The target is a Cupin 2 conserved barrel domain-containing protein from Bradyrhizobium sp. C9.

Target sequence: MLRCADCDRSFTGEGGCGARCTEPRQQKRGNLTGMNMEIVTSISELKPGDTSTLHIHHGDESYYFLEGGTVELPDGRQVPIPTGTIGLNVRDTPHGAYKVVGDKTIKLLTVHIVDKGKPLYDTPK

Starting nanobody, numbered sequentially along the chain: QVQLVESGGGLVQAGGSLRLSCAASGSTSNILNMGWYRQAPGKQRELVAAIVSGTTPLYADSVKGRFTLSRDNAKNTVYLQMNSLKPEDTAVYYCNVNAFTQYWGQGTQVTVSS

Backbone model:
Amino acid sequence: MLRCADCDRSFTGEGGCGARCTEPRQQKRGNLTGMNMEIVTSISELKPGDTSTLHIHHGDESYYFLEGGTVELPDGRQVPIPTGTIGLNVRDTPHGAYKVVGDKTIKLLTVHIVDKGKPLYDTPK
Amino acid sequence: QVQLVESGGGLVQAGGSLRLSCAASGSTSNILNMGWYRQAPGKQRELVAAIVSGTTPLYADSVKGRFTLSRDNAKNTVYLQMNSLKPEDTAVYYCNVNAFTQYWGQGTQVTVSS
């Protein structure tokens, strides 16, 4: 999930971006001992109309759809995602280009194991 | 489920070309991205090139300008055109398809002799 570069945030830290992007509901970070890598666990909710832009990670991402929904891909296909779907995005693999459609909010658990000192989300070159 | 059929590998002299193909069949409506990874002996598998439908391909720096990834959407097939091959490109090349679950081909050997 990309951060909104131009969104206002409330001082309380609970403010989110507009309909075009979403901050995680919960996030925890840790360092991997003996490595220059971190682990980031997040829970995110994506409401109908929310988008994710095409991105990569500097490491692997494992994910689990706690609550499924339907997404629309850049080529116009609508893809249903059942609750309980799991998956993996391997380092540097482009993914995440979609819009949430239908009437269900998607709830997504992600675990990123990524290089420290780099942004969690990056644009494909 | 998704099944992958890879082809096009082989032995080629440095400076030569090869074209790999990977045809996906089965439950292909959920394919999110397709691409190629490679693994040389004693090394970790690394990305070569990948594409999400409706976007431009992503390439590893080591192959930019020499390799071209293309997709035939009607056939659910991706092609990797490999030009100006170097001995360092010697590896087993694996097709990868992400349809929430990762699917991997059996691999095809590419050997570039000097």

Every structure and binding outcome here is computed, not measured.

## Val52→Gly

Val52, in the binder's CDR2, rests against the target loop residues Leu54 and Pro94. Predicted binding by the Val52→Gly variant falls far behind that of its parent, the starting design. The model cannot place the variant with confidence, which suggests that this hydrophobic side chain helps seat CDR2.

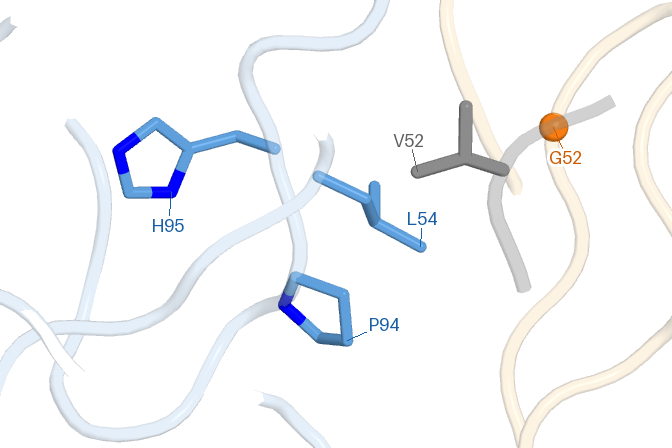
Val52→Gly near target Leu54, Pro94 and His95, with the old side chain gray, the new residue orange and the target blue. In every panel, a dashed line is a polar contact in that particular model; the description keeps to bonds found in a majority of the models.

## Ser53→Gly

Next along CDR2, Ser53 lies against the target's Asp75. Ser53→Gly makes predicted binding stronger, and this variant becomes the parent. Gly53 forms a hydrogen bond with Asp75, backbone to backbone, probably because glycine lets the two loops approach more closely.

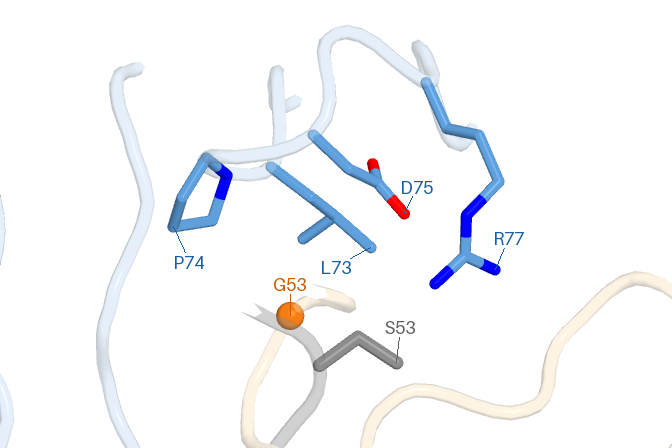
Ser53→Gly beside target Leu73, Pro74, Asp75 and Arg77.

## Phe100→Met

In CDR3, the ring of Phe100 sits among the target strand residues Tyr63, Val79, Ile81 and Thr85, while its backbone hydrogen-bonds to Tyr63 and to the target's Leu88 backbone. Per the model, binding moves downward after Phe100→Met. Methionine reaches target Phe65 but gives up Val79 and the Leu88 bond. A flexible chain may fill this patch less well than a ring.

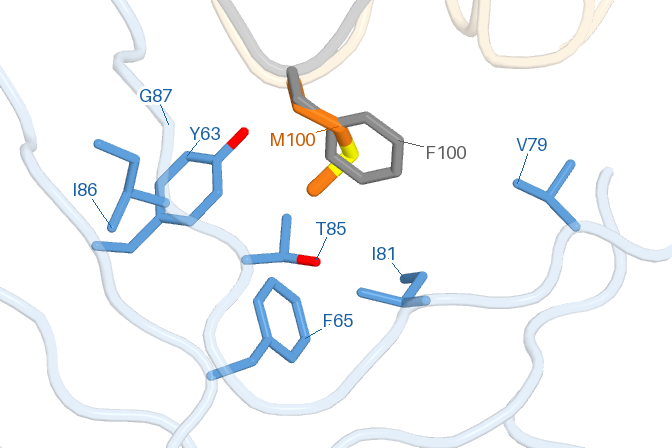
Phe100→Met among target Tyr63, Phe65, Val79, Ile81 and Thr85.

## Phe100→Tyr

This substitution adds a hydroxyl to the same binder ring in its largely hydrophobic patch. The variant is expected to lose affinity. Tyrosine keeps both backbone bonds and adds a hydrogen bond to the backbone of target Pro80, but no longer packs against Tyr63 or Val79. The new bond apparently does not repay that loss.

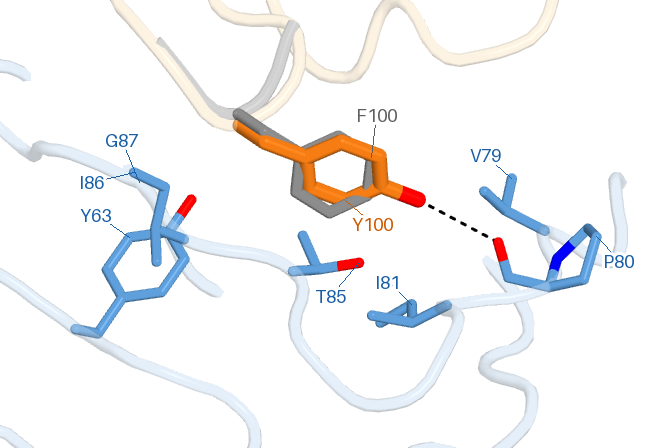
Phe100→Tyr with target Tyr63, Val79, Pro80 and Ile81.

## Gly54→Val

Gly54, in CDR2, only grazes the target's Asp75 and Arg77. The computed verdict on Gly54→Val is a large loss. Valine finds no lasting contact. Binder Ser29 gains a backbone hydrogen bond to Arg77, but binder Gly53 loses its bond to Asp75 and binder Leu58 leaves target Leu54. A branched residue here probably distorts the loop.

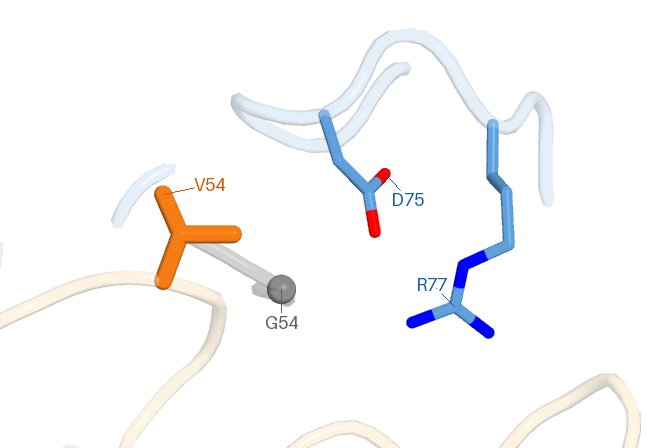
Gly54→Val near target Asp75 and Arg77.

## Phe100→Gly

Phe100→Gly removes the binder ring that touches target Tyr63, Val79, Ile81 and Thr85. The modelled interface is plausibly less stable than the parent's. Glycine merely brushes the patch, and although binder Asn30 picks up Val79, binder Asn98 and Gln102 let go of target Asn89 and Val90, respectively. The ring seems to steady its CDR3 neighbours.

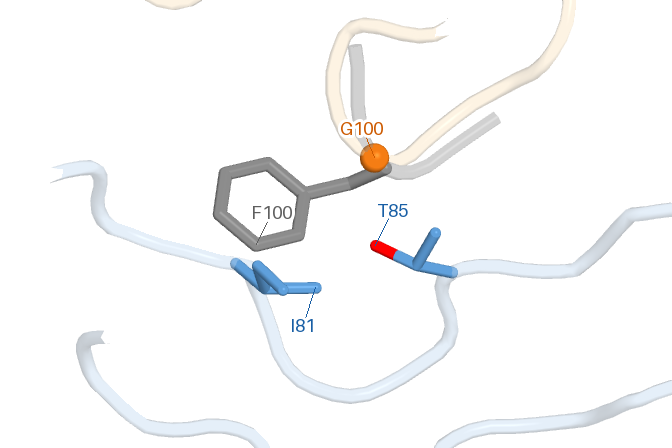
Phe100→Gly near target Ile81 and Thr85, with the old binder laid onto the new pose.

## Phe100→Ile

Here a β-branched aliphatic side chain replaces the binder's ring on the same target strands. Predicted binding trails the parent's by a wide margin. Isoleucine retains Val79, Ile81 and the bond to Tyr63, but loses the Leu88 bond and the packing against Tyr63 and Thr85. Elsewhere, alongside some gains, binder Leu58 leaves target Pro94. Shape appears to matter beyond hydrophobicity, though the contacts do not explain why isoleucine fares worse than glycine.

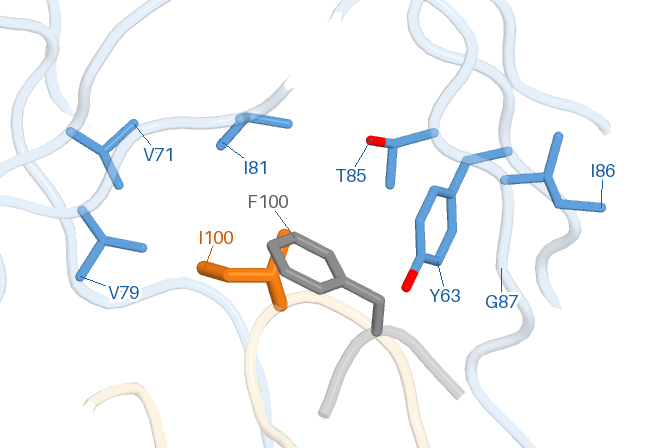
Phe100→Ile among target Tyr63, Val79, Ile81 and Thr85.

## Val52→Leu and Thr55→Met

Both substitutions enlarge CDR2 residues: Val52 touches target Leu54 and Pro94, and Thr55 touches target Pro74. Together they make predicted binding weaker. The new side chains keep the same partners, so the contacts offer no explanation. Crowding is possible, but neither substitution can be singled out.

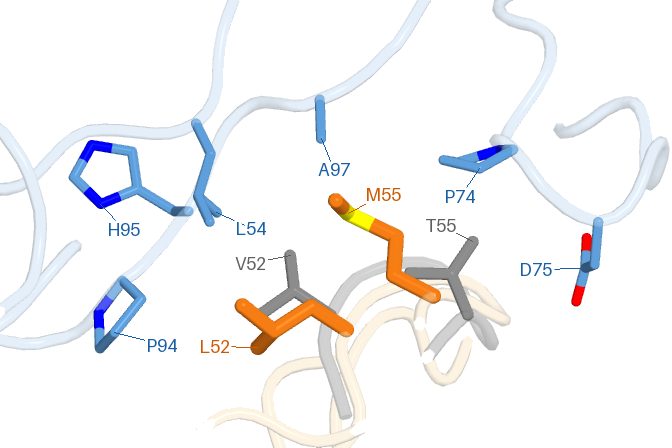
Val52→Leu and Thr55→Met near target Leu54, Pro74 and Pro94.

## Thr56→Ile and Asn98→Gln

Thr56, in CDR2, has no consistent partner, while Asn98, in CDR3, hydrogen-bonds to target Asn89. With both substitutions, modelled binding moves upward, and the pair is carried forward.

Ile56 now lies against target Pro74, and Gln98 trades Asn89 for the backbone of target Pro94. Binder Ser29 and Gln102 gain hydrogen bonds to target Arg77 and Thr93, respectively, while binder Val52 slips off Pro94. Either the added hydrophobic contact or the longer amide could account for the gain.

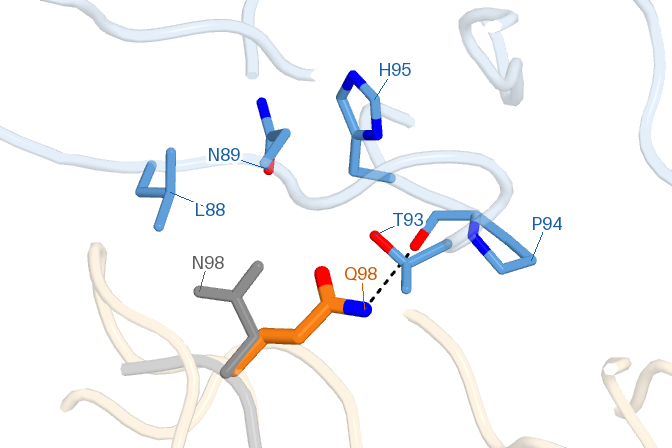
Asn98→Gln near target Asn89, Thr93 and Pro94.

## Thr55→Arg

In the new parent, binder Thr55 leans on target Pro74 and Asp75. The Thr55→Arg variant is expected to keep about the same affinity, and is not retained. Arginine preserves both contacts and hydrogen-bonds to the Pro74 backbone, but makes no salt bridge with Asp75. Binder Gln102 loses its bond to target Thr93, so the changes may cancel.

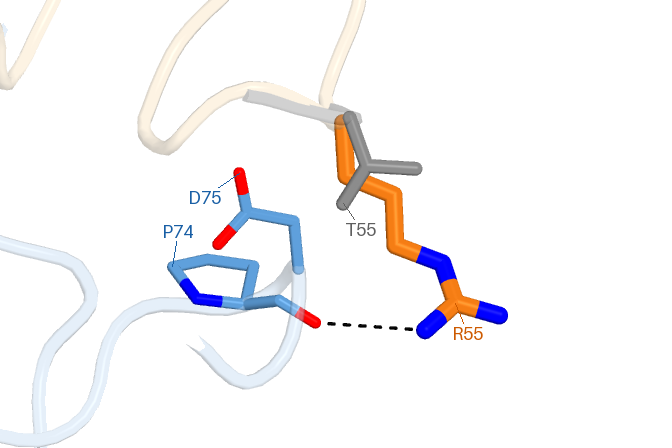
Thr55→Arg beside target Pro74 and Asp75.

## Tyr59→Asp

Tyr59, in CDR2, just skims the target's Lys125, so Tyr59→Asp puts an acid near a base. The computed verdict is neutral, and the parent stays. Aspartate also makes only glancing contact, while binder Gln102 loses its bond to the backbone of target Leu88. The position is probably too peripheral for the charges to pair.

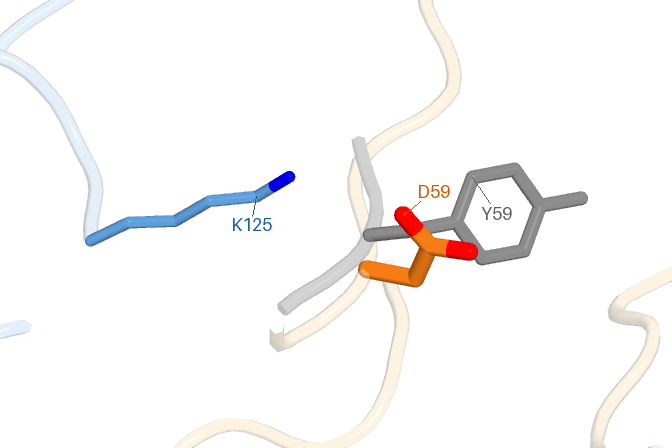
Tyr59→Asp near target Lys125.

## Phe100→Tyr with Ile56 and Gln98

In the current parent, Phe100 contacts target Val79, Ile81 and Thr85, with backbone bonds to target Tyr63 and Leu88. After Phe100→Tyr, the modelled interface is plausibly as stable as before, and phenylalanine stays.

Tyrosine gives up Val79 and the Leu88 bond, but touches target Pro80 and Pro82 and bonds to the Pro80 backbone. Binder Trp104 also reaches target Val90. This extra packing may explain why a previously costly substitution is now tolerated.

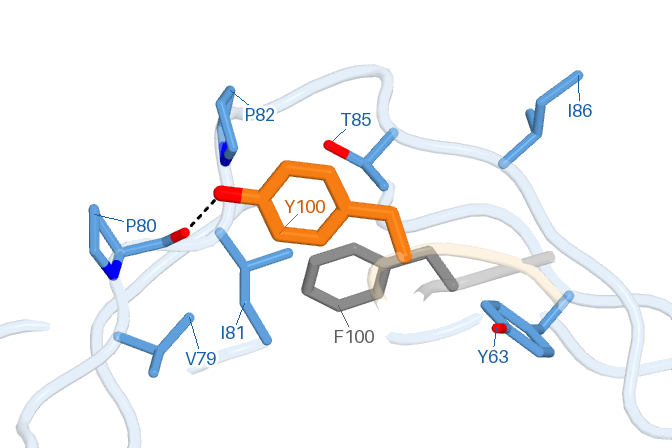
Phe100→Tyr with target Val79, Pro80, Ile81 and Pro82.

## Leu58→Val

Leu58, in CDR2, nestles among target Leu54, Pro94 and Pro124. Predicted binding by the Leu58→Val variant surpasses the parent's, and it becomes the new parent. Valine keeps all these partners, while binder Val52 regains Pro94 and adds target His95. The smaller side chain may let CDR2 settle against this loop, outweighing the contacts that binder Thr55 and Gln102 lose with target Pro74 and Thr93.

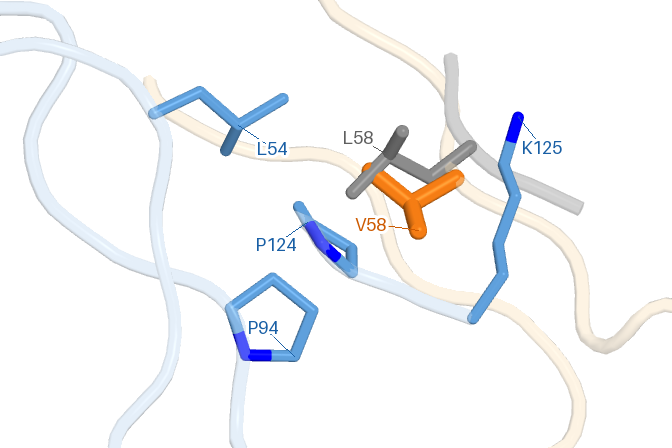
Leu58→Val among target Leu54, Pro94 and Pro124.

## Ile31→Asp

Ile31, in CDR1, hydrogen-bonds through its backbone to target Arg77. Ile31→Asp weakens predicted binding. Aspartate keeps that bond and adds a salt bridge to Arg77, and binder Asn30 and Thr55 gain packing, but binder Val52 loses target His95. The salt bridge may not cover the cost of stripping water from the charges.

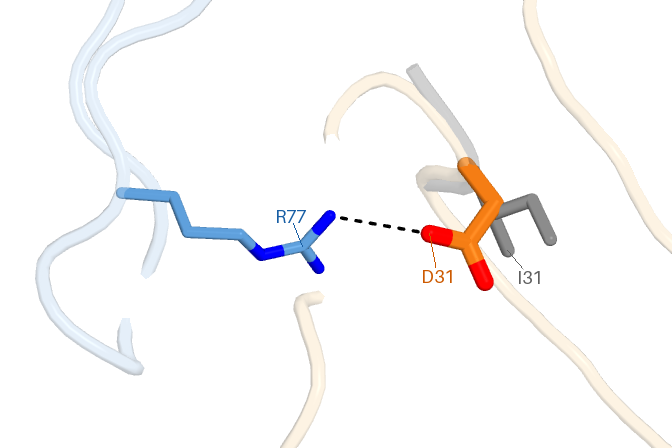
Ile31→Asp beside target Arg77.

## Gly53→Ser and Val58→Leu

This variant restores two starting residues in CDR2, where Gly53 bonds to the backbone of target Asp75 and Val58 touches target Leu54, Pro94 and Pro124. Per the model, binding drops sharply.

Leu58 keeps the same partners. Ser53 abandons Asp75, instead touching target Pro74 and bonding to the backbones of target Gly96 and Ala97. Among other shifts, binder Ile56 leaves Pro74 and binder Val52 leaves target His95. CDR2 seems to sit differently, though the cost cannot be divided between the substitutions.

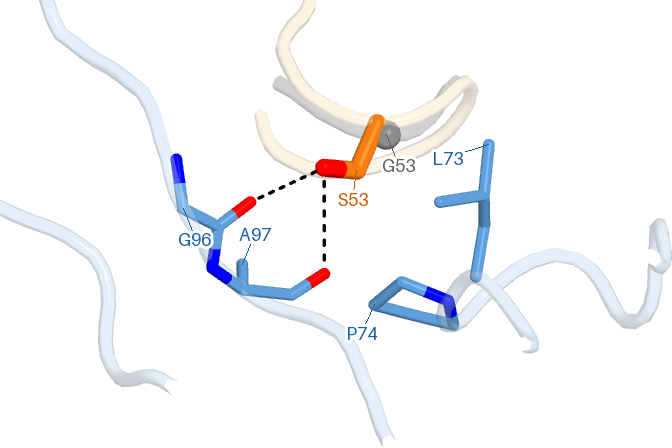
Gly53→Ser near target Pro74, Gly96 and Ala97.

## Phe100→Gln

Phe100→Gln puts a polar amide where the binder's ring meets target Tyr63, Val79, Ile81 and Thr85. The variant is expected to lose a great deal of affinity. Glutamine hardly engages the patch, both backbone hydrogen bonds disappear, and binder Val52 loses target His95. An amide is probably a poor match for so nonpolar a surface.

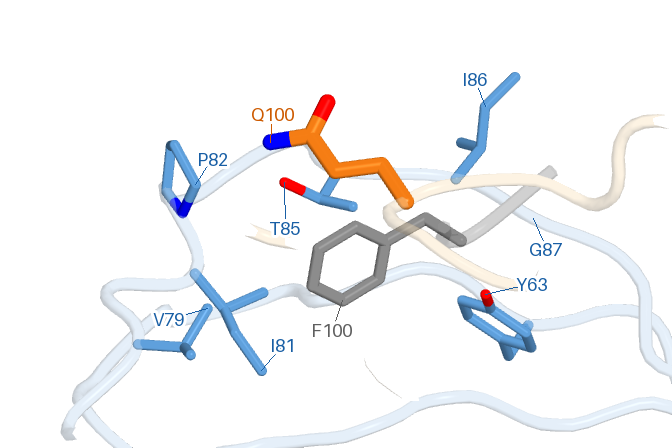
Phe100→Gln among target Tyr63, Val79, Ile81 and Thr85.

## What the target wants

The best design carries Ser53→Gly, Thr56→Ile, Leu58→Val and Asn98→Gln. Its predicted binding is far better than the starting nanobody's, and its interface is modelled with confidence.

Final sequence: QVQLVESGGGLVQAGGSLRLSCAASGSTSNILNMGWYRQAPGKQRELVAAIVGGTIPVYADSVKGRFTLSRDNAKNTVYLQMNSLKPEDTAVYYCNVQAFTQYWGQGTQVTVSS

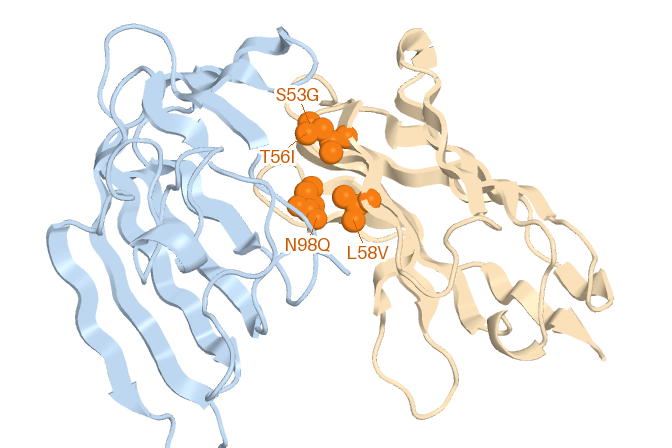
The final complex, with the target pale blue, the binder pale orange and the side chains that differ from the start as orange spheres.

The predictions favor an aromatic ring at binder position 100, against the target's Tyr63, Val79, Ile81 and Thr85. Phenylalanine is the dependable choice and tyrosine at best equals it, while methionine, glycine and especially isoleucine and glutamine fall short. Nearby, binder Gln102 holds target Leu88 and Val90.

In CDR2, they favor compact hydrophobic side chains, Val52 and Val58, against target Leu54 and Pro94, with glycines at 53 and 54 that appear to permit the backbone bond to target Asp75. Ile56, on target Pro74, is supported only as a pair with CDR3's Gln98, which has no clear contact in the final model.

The predictions argue against removing the binder's side chain at 52 or adding a branched one at 54. Added charge brings nothing at 55 or 59 and is costly at 31, where CDR1 already holds target Arg77 through its backbone. Overall, they favor well-fitted nonpolar packing supported by backbone hydrogen bonds.